The target was the ribonuclease P protein component from Corynebacterium.

Target sequence: MLPSKHRLRSSAAFGLTVKRGRKKGSKSVVVYVYEPHTPPLITTGGPRVGLVVSKGVGNSVVRHNVARTIRAAMRNVLEDPAGVELKETHNIVIRALPHSAQASTREVEKDVRSCLRRILQR

Starting nanobody (VHH), numbered sequentially along the chain: EVQLVESGGGLVQTGDSLRLSCAASGSGASLRHAAWFRQAPGKQRELVARVNHYDDTEYADFAKVRFTISRDTAKQTVYLQMSSLRPEDTAVYYCAVRRFMRRYWGQGTQVTVSS

All structures and changes in binding described here were predicted by computation, not observed in an experiment.

The first trial changed R to K at position 32, R to L at position 50 and M to S at position 101, and scored far below the starting design, which remained the incumbent. Binder R32 had formed a salt bridge with target E79 and a hydrogen bond with N76, while binder M101 had rested against the target's nonpolar P47, L78 and L86. Binder R50 had only grazed the surface. The variant could not be placed reliably. A small, polar serine probably suited the nonpolar patch poorly, but its effect could not be separated from the others.

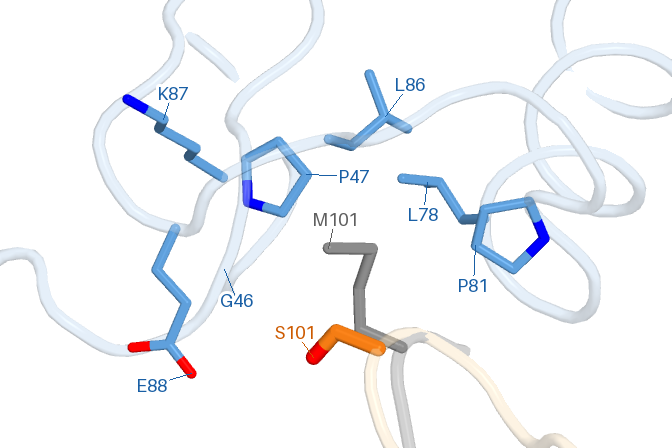
M to S at position 101, with the old side chain gray, the new one orange and target residues, including P47, L78 and L86, blue. These views use one predicted model apiece and draw its polar contacts as dashes; the text goes by what most predictions agree on, which may be fewer bonds.

With Y to W at position 54, the second trial scored about level with the incumbent and was not carried forward. Tyrosine had hydrogen-bonded to target N76, E109 and the backbone of R106. Tryptophan kept the bond to E109 and lay against T105 and R106, so its broader ring may have compensated for the lost polar contacts.

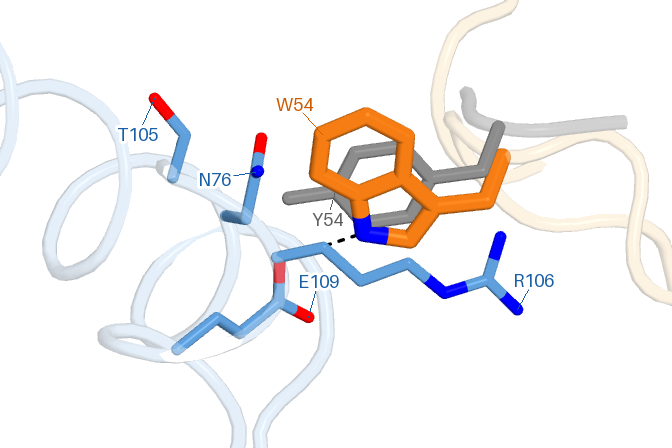
Y to W at position 54, beside target N76, T105, R106 and E109.

The third trial paired Y to H at position 54 with R to L at position 99. It scored below the incumbent, and its binding geometry was uncertain. Since binder R99 had scarcely met target E79, suspicion fell on histidine, which may have been too short to span target N76 and E109 as tyrosine had.

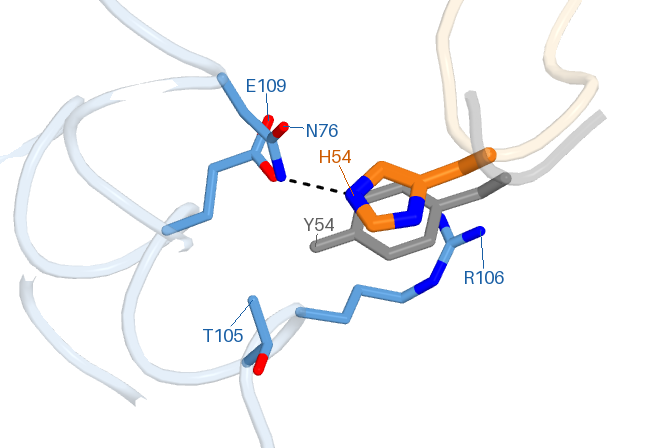
Y to H at position 54, with target N76, R106 and E109.

In the fourth trial, H to V at position 53 and F to Y at position 100 together scored above the incumbent, and both were kept. Position 53 only brushed target N76 before and after. Tyrosine, which adds a hydroxyl to the same ring, sat against target P3, H6, R75 and L78 just as phenylalanine had. Elsewhere, binder Y54 lost its bond to the target's R106 backbone, and binder R98 its packing against target D80. The contacts did not explain the gain.

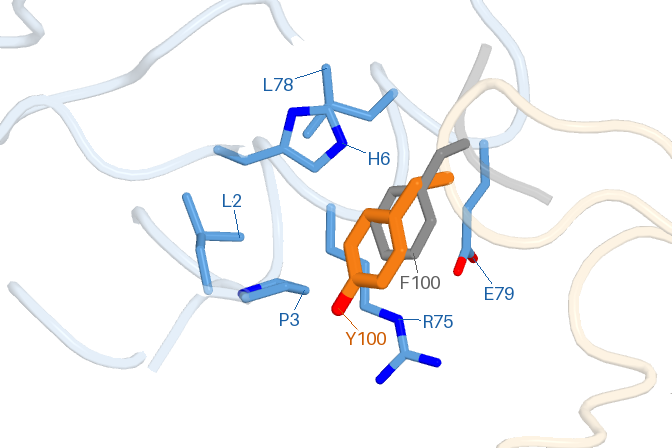
F to Y at position 100, among target P3, H6, R75 and L78.

Y to R at position 100, the only substitution in the fifth trial, scored far below the new incumbent. No dependable complex emerged. A flexible, charged chain was probably a poor replacement for a flat ring against target P3, H6 and L78, particularly with the target's positive R75 nearby.

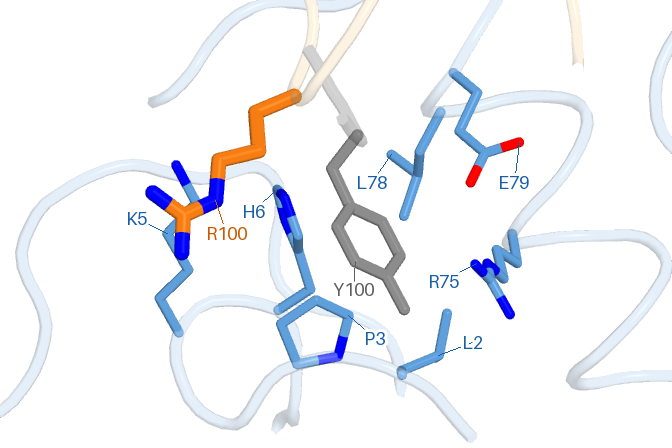
Y to R at position 100, with target P3, K5, H6 and R75.

The sixth trial changed R to Y at position 103, scored above the incumbent and replaced it. Neither residue made a lasting contact with the target. However, binder N52 gained a hydrogen bond to target D80, and binder R98 gained a salt bridge with target E85 and a hydrogen bond to the L78 backbone, while binder M101 lost contact with target L86. The substitution presumably acted indirectly, perhaps by altering how the CDR3 loop sat.

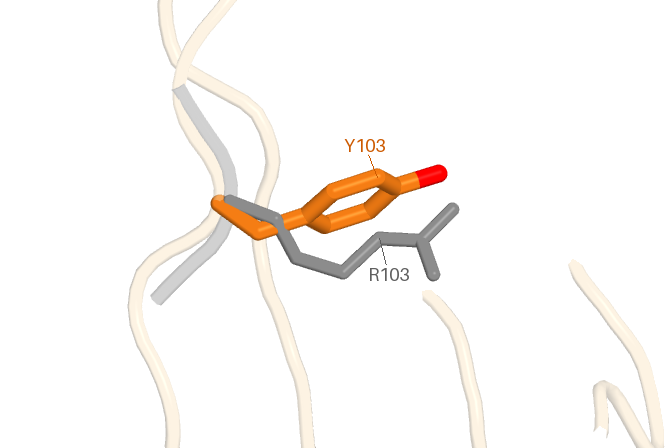
R to Y at position 103, with no target residue near enough to show.

M to I at position 101 left the seventh trial roughly even with the incumbent, so methionine stayed. Both side chains met target P47 and L78, and isoleucine also reached H6 and E88. The patch appeared to accept either hydrophobic shape, and the added contacts brought no clear predicted benefit.

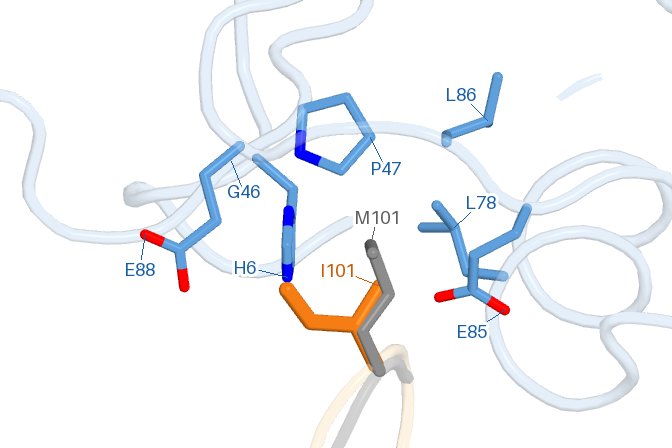
M to I at position 101, near target H6, P47, L78 and E88.

The eighth trial combined S to P at position 30, R to G at position 32 and Y to L at position 54. The result scored far below the incumbent and had no trustworthy placement. Glycine could not reproduce the contacts of binder R32 with target R75, N76 and E79, nor could leucine supply tyrosine's hydrogen bonds to N76 and E109. Binder S30 had been peripheral, though proline and glycine might also have reshaped CDR1.

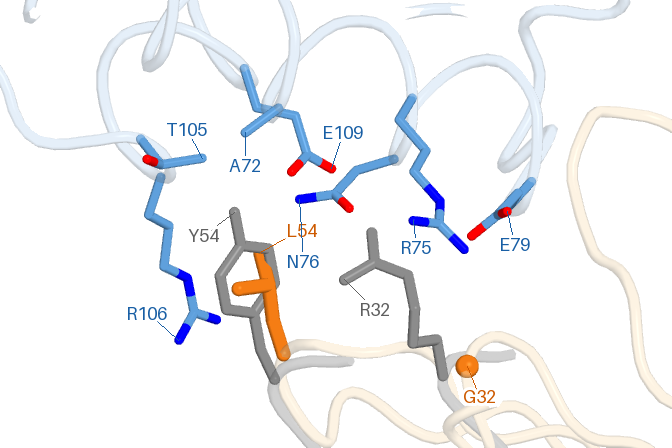
Y to L at position 54 and R to G at position 32, overlaid on the earlier design's pose beside target R75, N76, E79, R106 and E109.

Y to D at position 54 and Y to W at position 100 made up the ninth trial, which scored far below the incumbent. With the variant's pose unresolved, only the old contacts offered clues. Aspartate would have brought a negative charge toward target E109 while removing a ring that had lain against R106. Tryptophan may have crowded the site where binder Y100 met target P3 and H6 and now bonded through its backbone to E79.

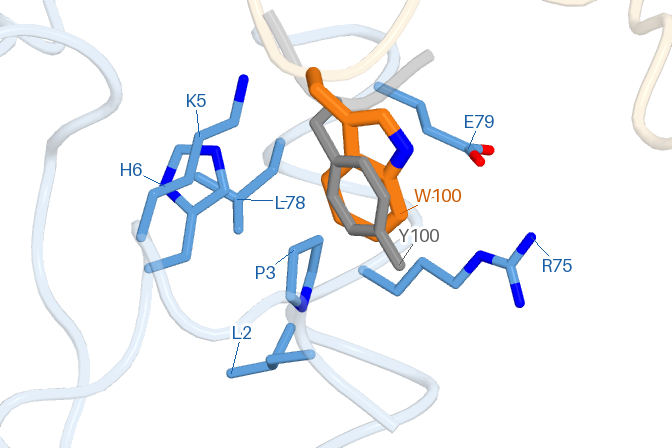
Y to W at position 100, among target P3, H6, R75 and E79.

The tenth trial introduced H to M at position 33, E to S at position 58 and M to I at position 101. It scored above the incumbent, and all three substitutions were carried forward. Binder M33 lay against target E79 and D80 as histidine had, position 58 had no persistent contact either way, and isoleucine again added target H6 and E88. Because isoleucine alone had been neutral, the gain probably involved the other substitutions or the combination. Removing a negative charge might have helped against an acidic stretch of the target, but no contact demonstrated this.

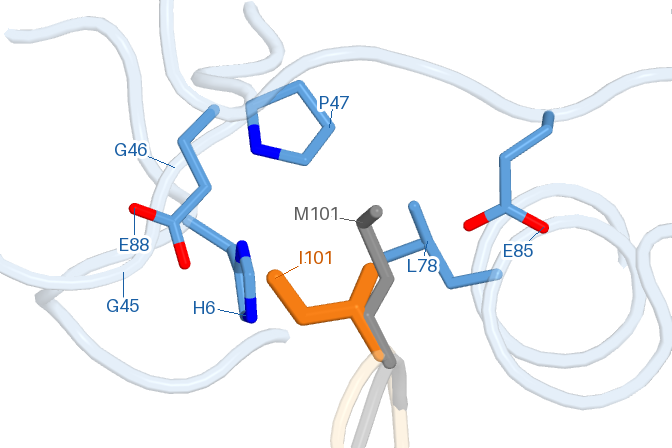
M to I at position 101, with target H6, G46, P47, L78 and E88.

In the eleventh trial, R to T at position 99 with Y to R at position 100 scored below the incumbent. Threonine gave up only a glancing contact with target E79. Arginine kept a backbone-to-backbone bond with E79, met H6 and L78, and hydrogen-bonded to the target backbone at G45 and P47, but lost the ring's packing against P3 and R75. The new polar contacts apparently did not repay that loss.

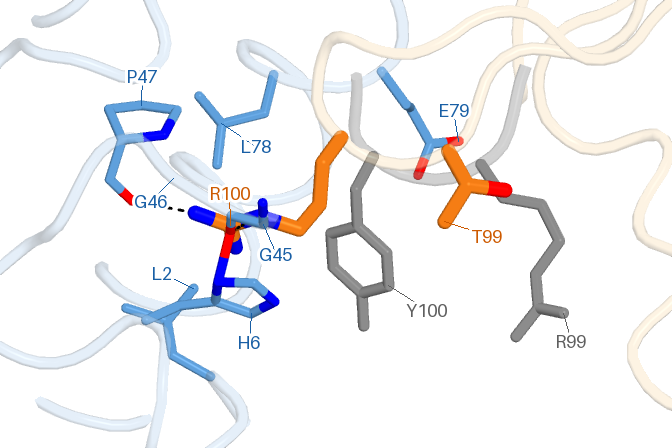
Y to R at position 100 and R to T at position 99, near target H6, G45, P47 and E79.

The twelfth trial changed R to I at position 50, R to Y at position 98 and I to M at position 101, and scored far below the incumbent. Binder R50 had by then formed a salt bridge with target D80, and binder R98 another with target E85. Both vanished, as did the contacts of binder N52 with target D80, although the new tyrosine lay along E79, D80 and P81. Methionine had served well at position 101 before, making the lost charge pairs the likelier cause.

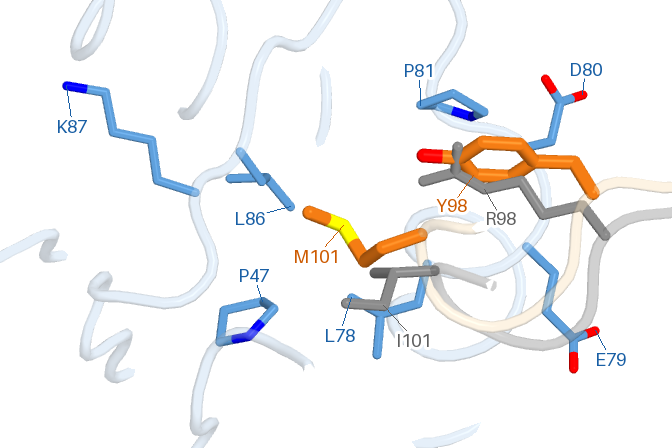
I to M at position 101 and R to Y at position 98, beside target P47, L78, D80 and P81.

Three substitutions entered the thirteenth trial: Y to F at position 54, R to H at position 98 and Y to F at position 100. Together they scored far below the incumbent. Lacking a hydroxyl, binder F54 touched target N76 and R106 but made no hydrogen bond to N76 or E109. Binder H98 bonded to the target's E79 backbone but lost the bridge to E85, and binder F100 kept much of the ring packing without the backbone bonds to target E79. Packing alone seemed unable to replace these polar interactions.

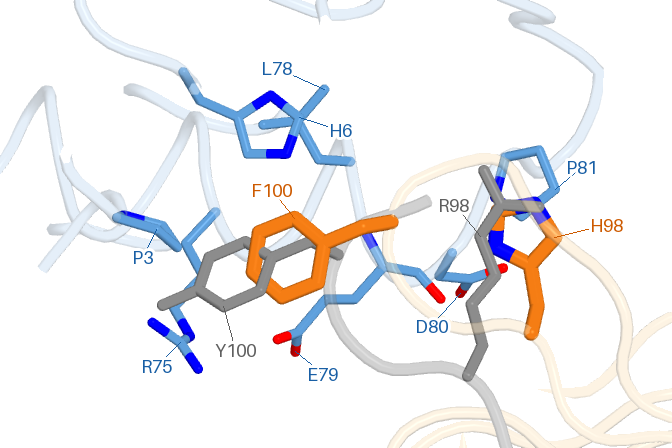
Y to F at position 100 and R to H at position 98, with target P3, H6, E79 and P81.

The fourteenth trial, R to K at position 32 with Y to R at position 100, scored far below the incumbent and yielded no convincing pose. Lysine kept the charge but lacked the branched guanidinium group suited to engaging target N76 and E79 together. Its cost remained unknown, since arginine at position 100 had been very damaging by itself.

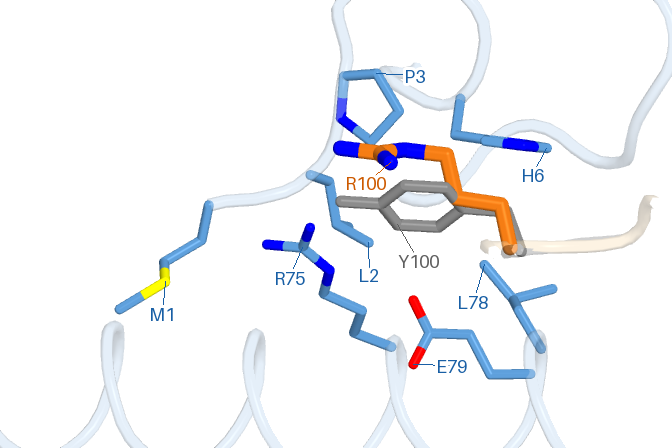
Y to R at position 100, beside target P3, H6, R75 and E79.

For the fifteenth trial, the substitutions were M to H at position 33, V to P at position 53 and D to G at position 55. The variant scored far below the incumbent, with its orientation on the target unsettled. Histidine had previously been accommodated against target E79 and D80, and binder V53 and D55 had made little or no contact. Proline and glycine may instead have distorted the loop presenting binder Y54 and D56, the latter a salt-bridge partner of target R106.

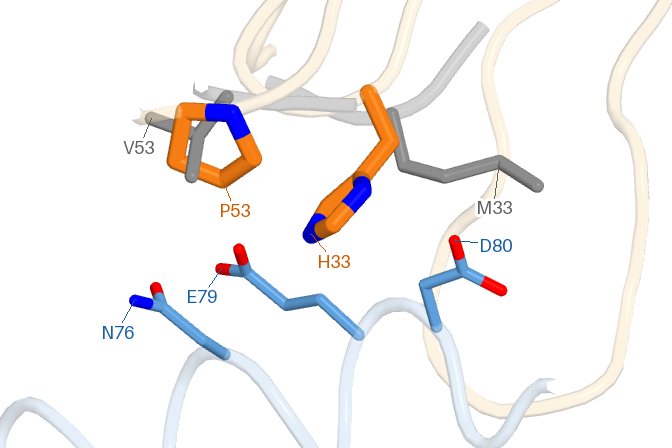
M to H at position 33 and V to P at position 53, near target N76, E79 and D80.

M to N at position 33 and I to L at position 101 put the sixteenth trial far below the incumbent. Asparagine touched target E79 but no longer D80, while leucine kept P47 and L78 and exchanged H6 and E88 for L86. Binder N52 also lost its hold on target D80, and binder R98 its bond to the target's L78 backbone. Either substitution could have shifted these neighbouring interactions.

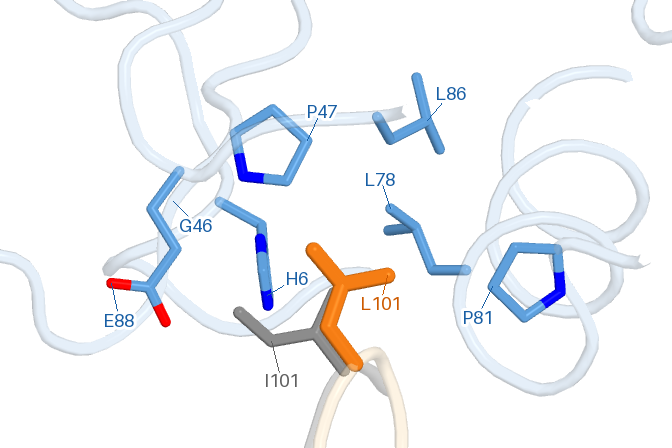
I to L at position 101, among target H6, P47, L78, L86 and E88.

The seventeenth trial changed R to Y at position 32 and I to D at position 101, scoring far below the incumbent. Tyrosine merely skimmed target R75 and E79, without arginine's salt bridge or hydrogen bond. Aspartate found a salt bridge with target K5, but left P47 and L78 and sat near the like-charged E88. The new ion pair was apparently small compensation.

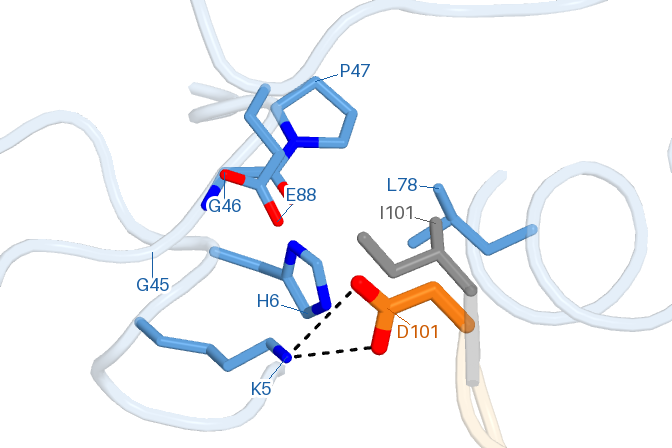
I to D at position 101, with target K5, P47, L78 and E88.

In the eighteenth trial, D to F at position 56, Y to R at position 100 and I to F at position 101 scored far below the incumbent. No reliable arrangement was found. Phenylalanine at position 56 could not keep the salt bridge to target R106, and a ring at position 101 may have been too bulky beside target P47 and L78. Arginine at position 100 could also have accounted for the fall alone.

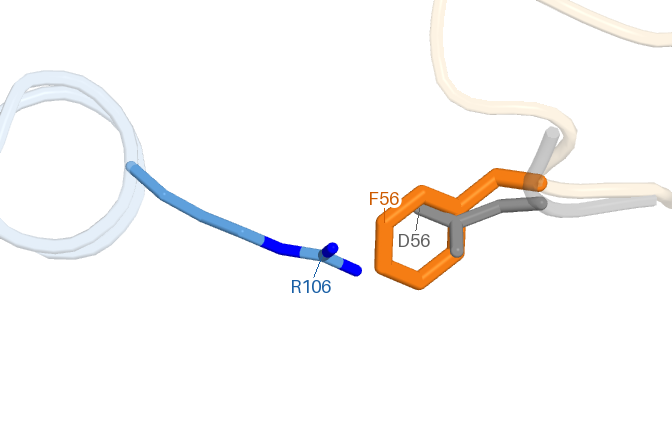
D to F at position 56, overlaid on the earlier design's pose beside target R106.

The best design was therefore that of the tenth trial, which scored far above the start and had a confidently predicted interface. Its new residues were M33, V53, S58, Y100, I101 and Y103.

Final sequence: EVQLVESGGGLVQTGDSLRLSCAASGSGASLRMAAWFRQAPGKQRELVARVNVYDDTSYADFAKVRFTISRDTAKQTVYLQMSSLRPEDTAVYYCAVRRYIRYYWGQGTQVTVSS

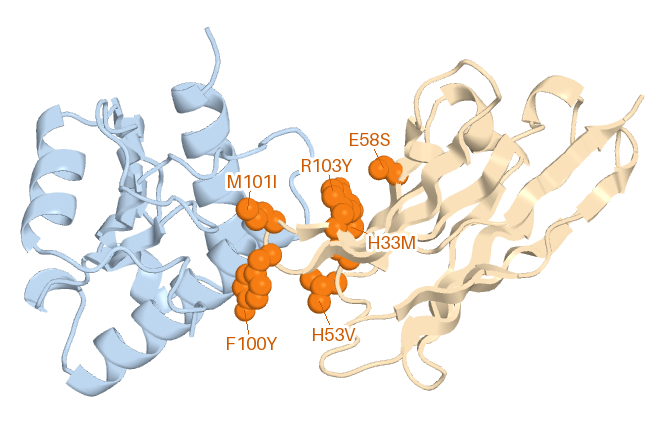
The whole final complex, with the target pale blue, the binder pale orange and side chains that differ from the start as orange spheres.

The predictions favored a binder that met the target's acidic residues with arginines: binder R32 at target E79, R50 at target D80 and R98 at target E85, supported by binder M33 and N52 around D80. At binder position 54 they favored a large aromatic residue able to hydrogen-bond to target E109, either tyrosine or tryptophan, with binder D56 paired to target R106. In CDR3 they favored a tyrosine-sized ring at position 100 against target P3, H6 and R75, and isoleucine or methionine at position 101 against target P47 and L78. Tyrosine at position 103 helped without steady contact.

The clearest thing to avoid was arginine at position 100. On the less certain evidence of combined substitutions, the predictions also disfavored replacing the salt-bridging arginines, removing the hydrogen-bond donor at position 54, making position 101 polar, and introducing proline or glycine into CDR1 or CDR2.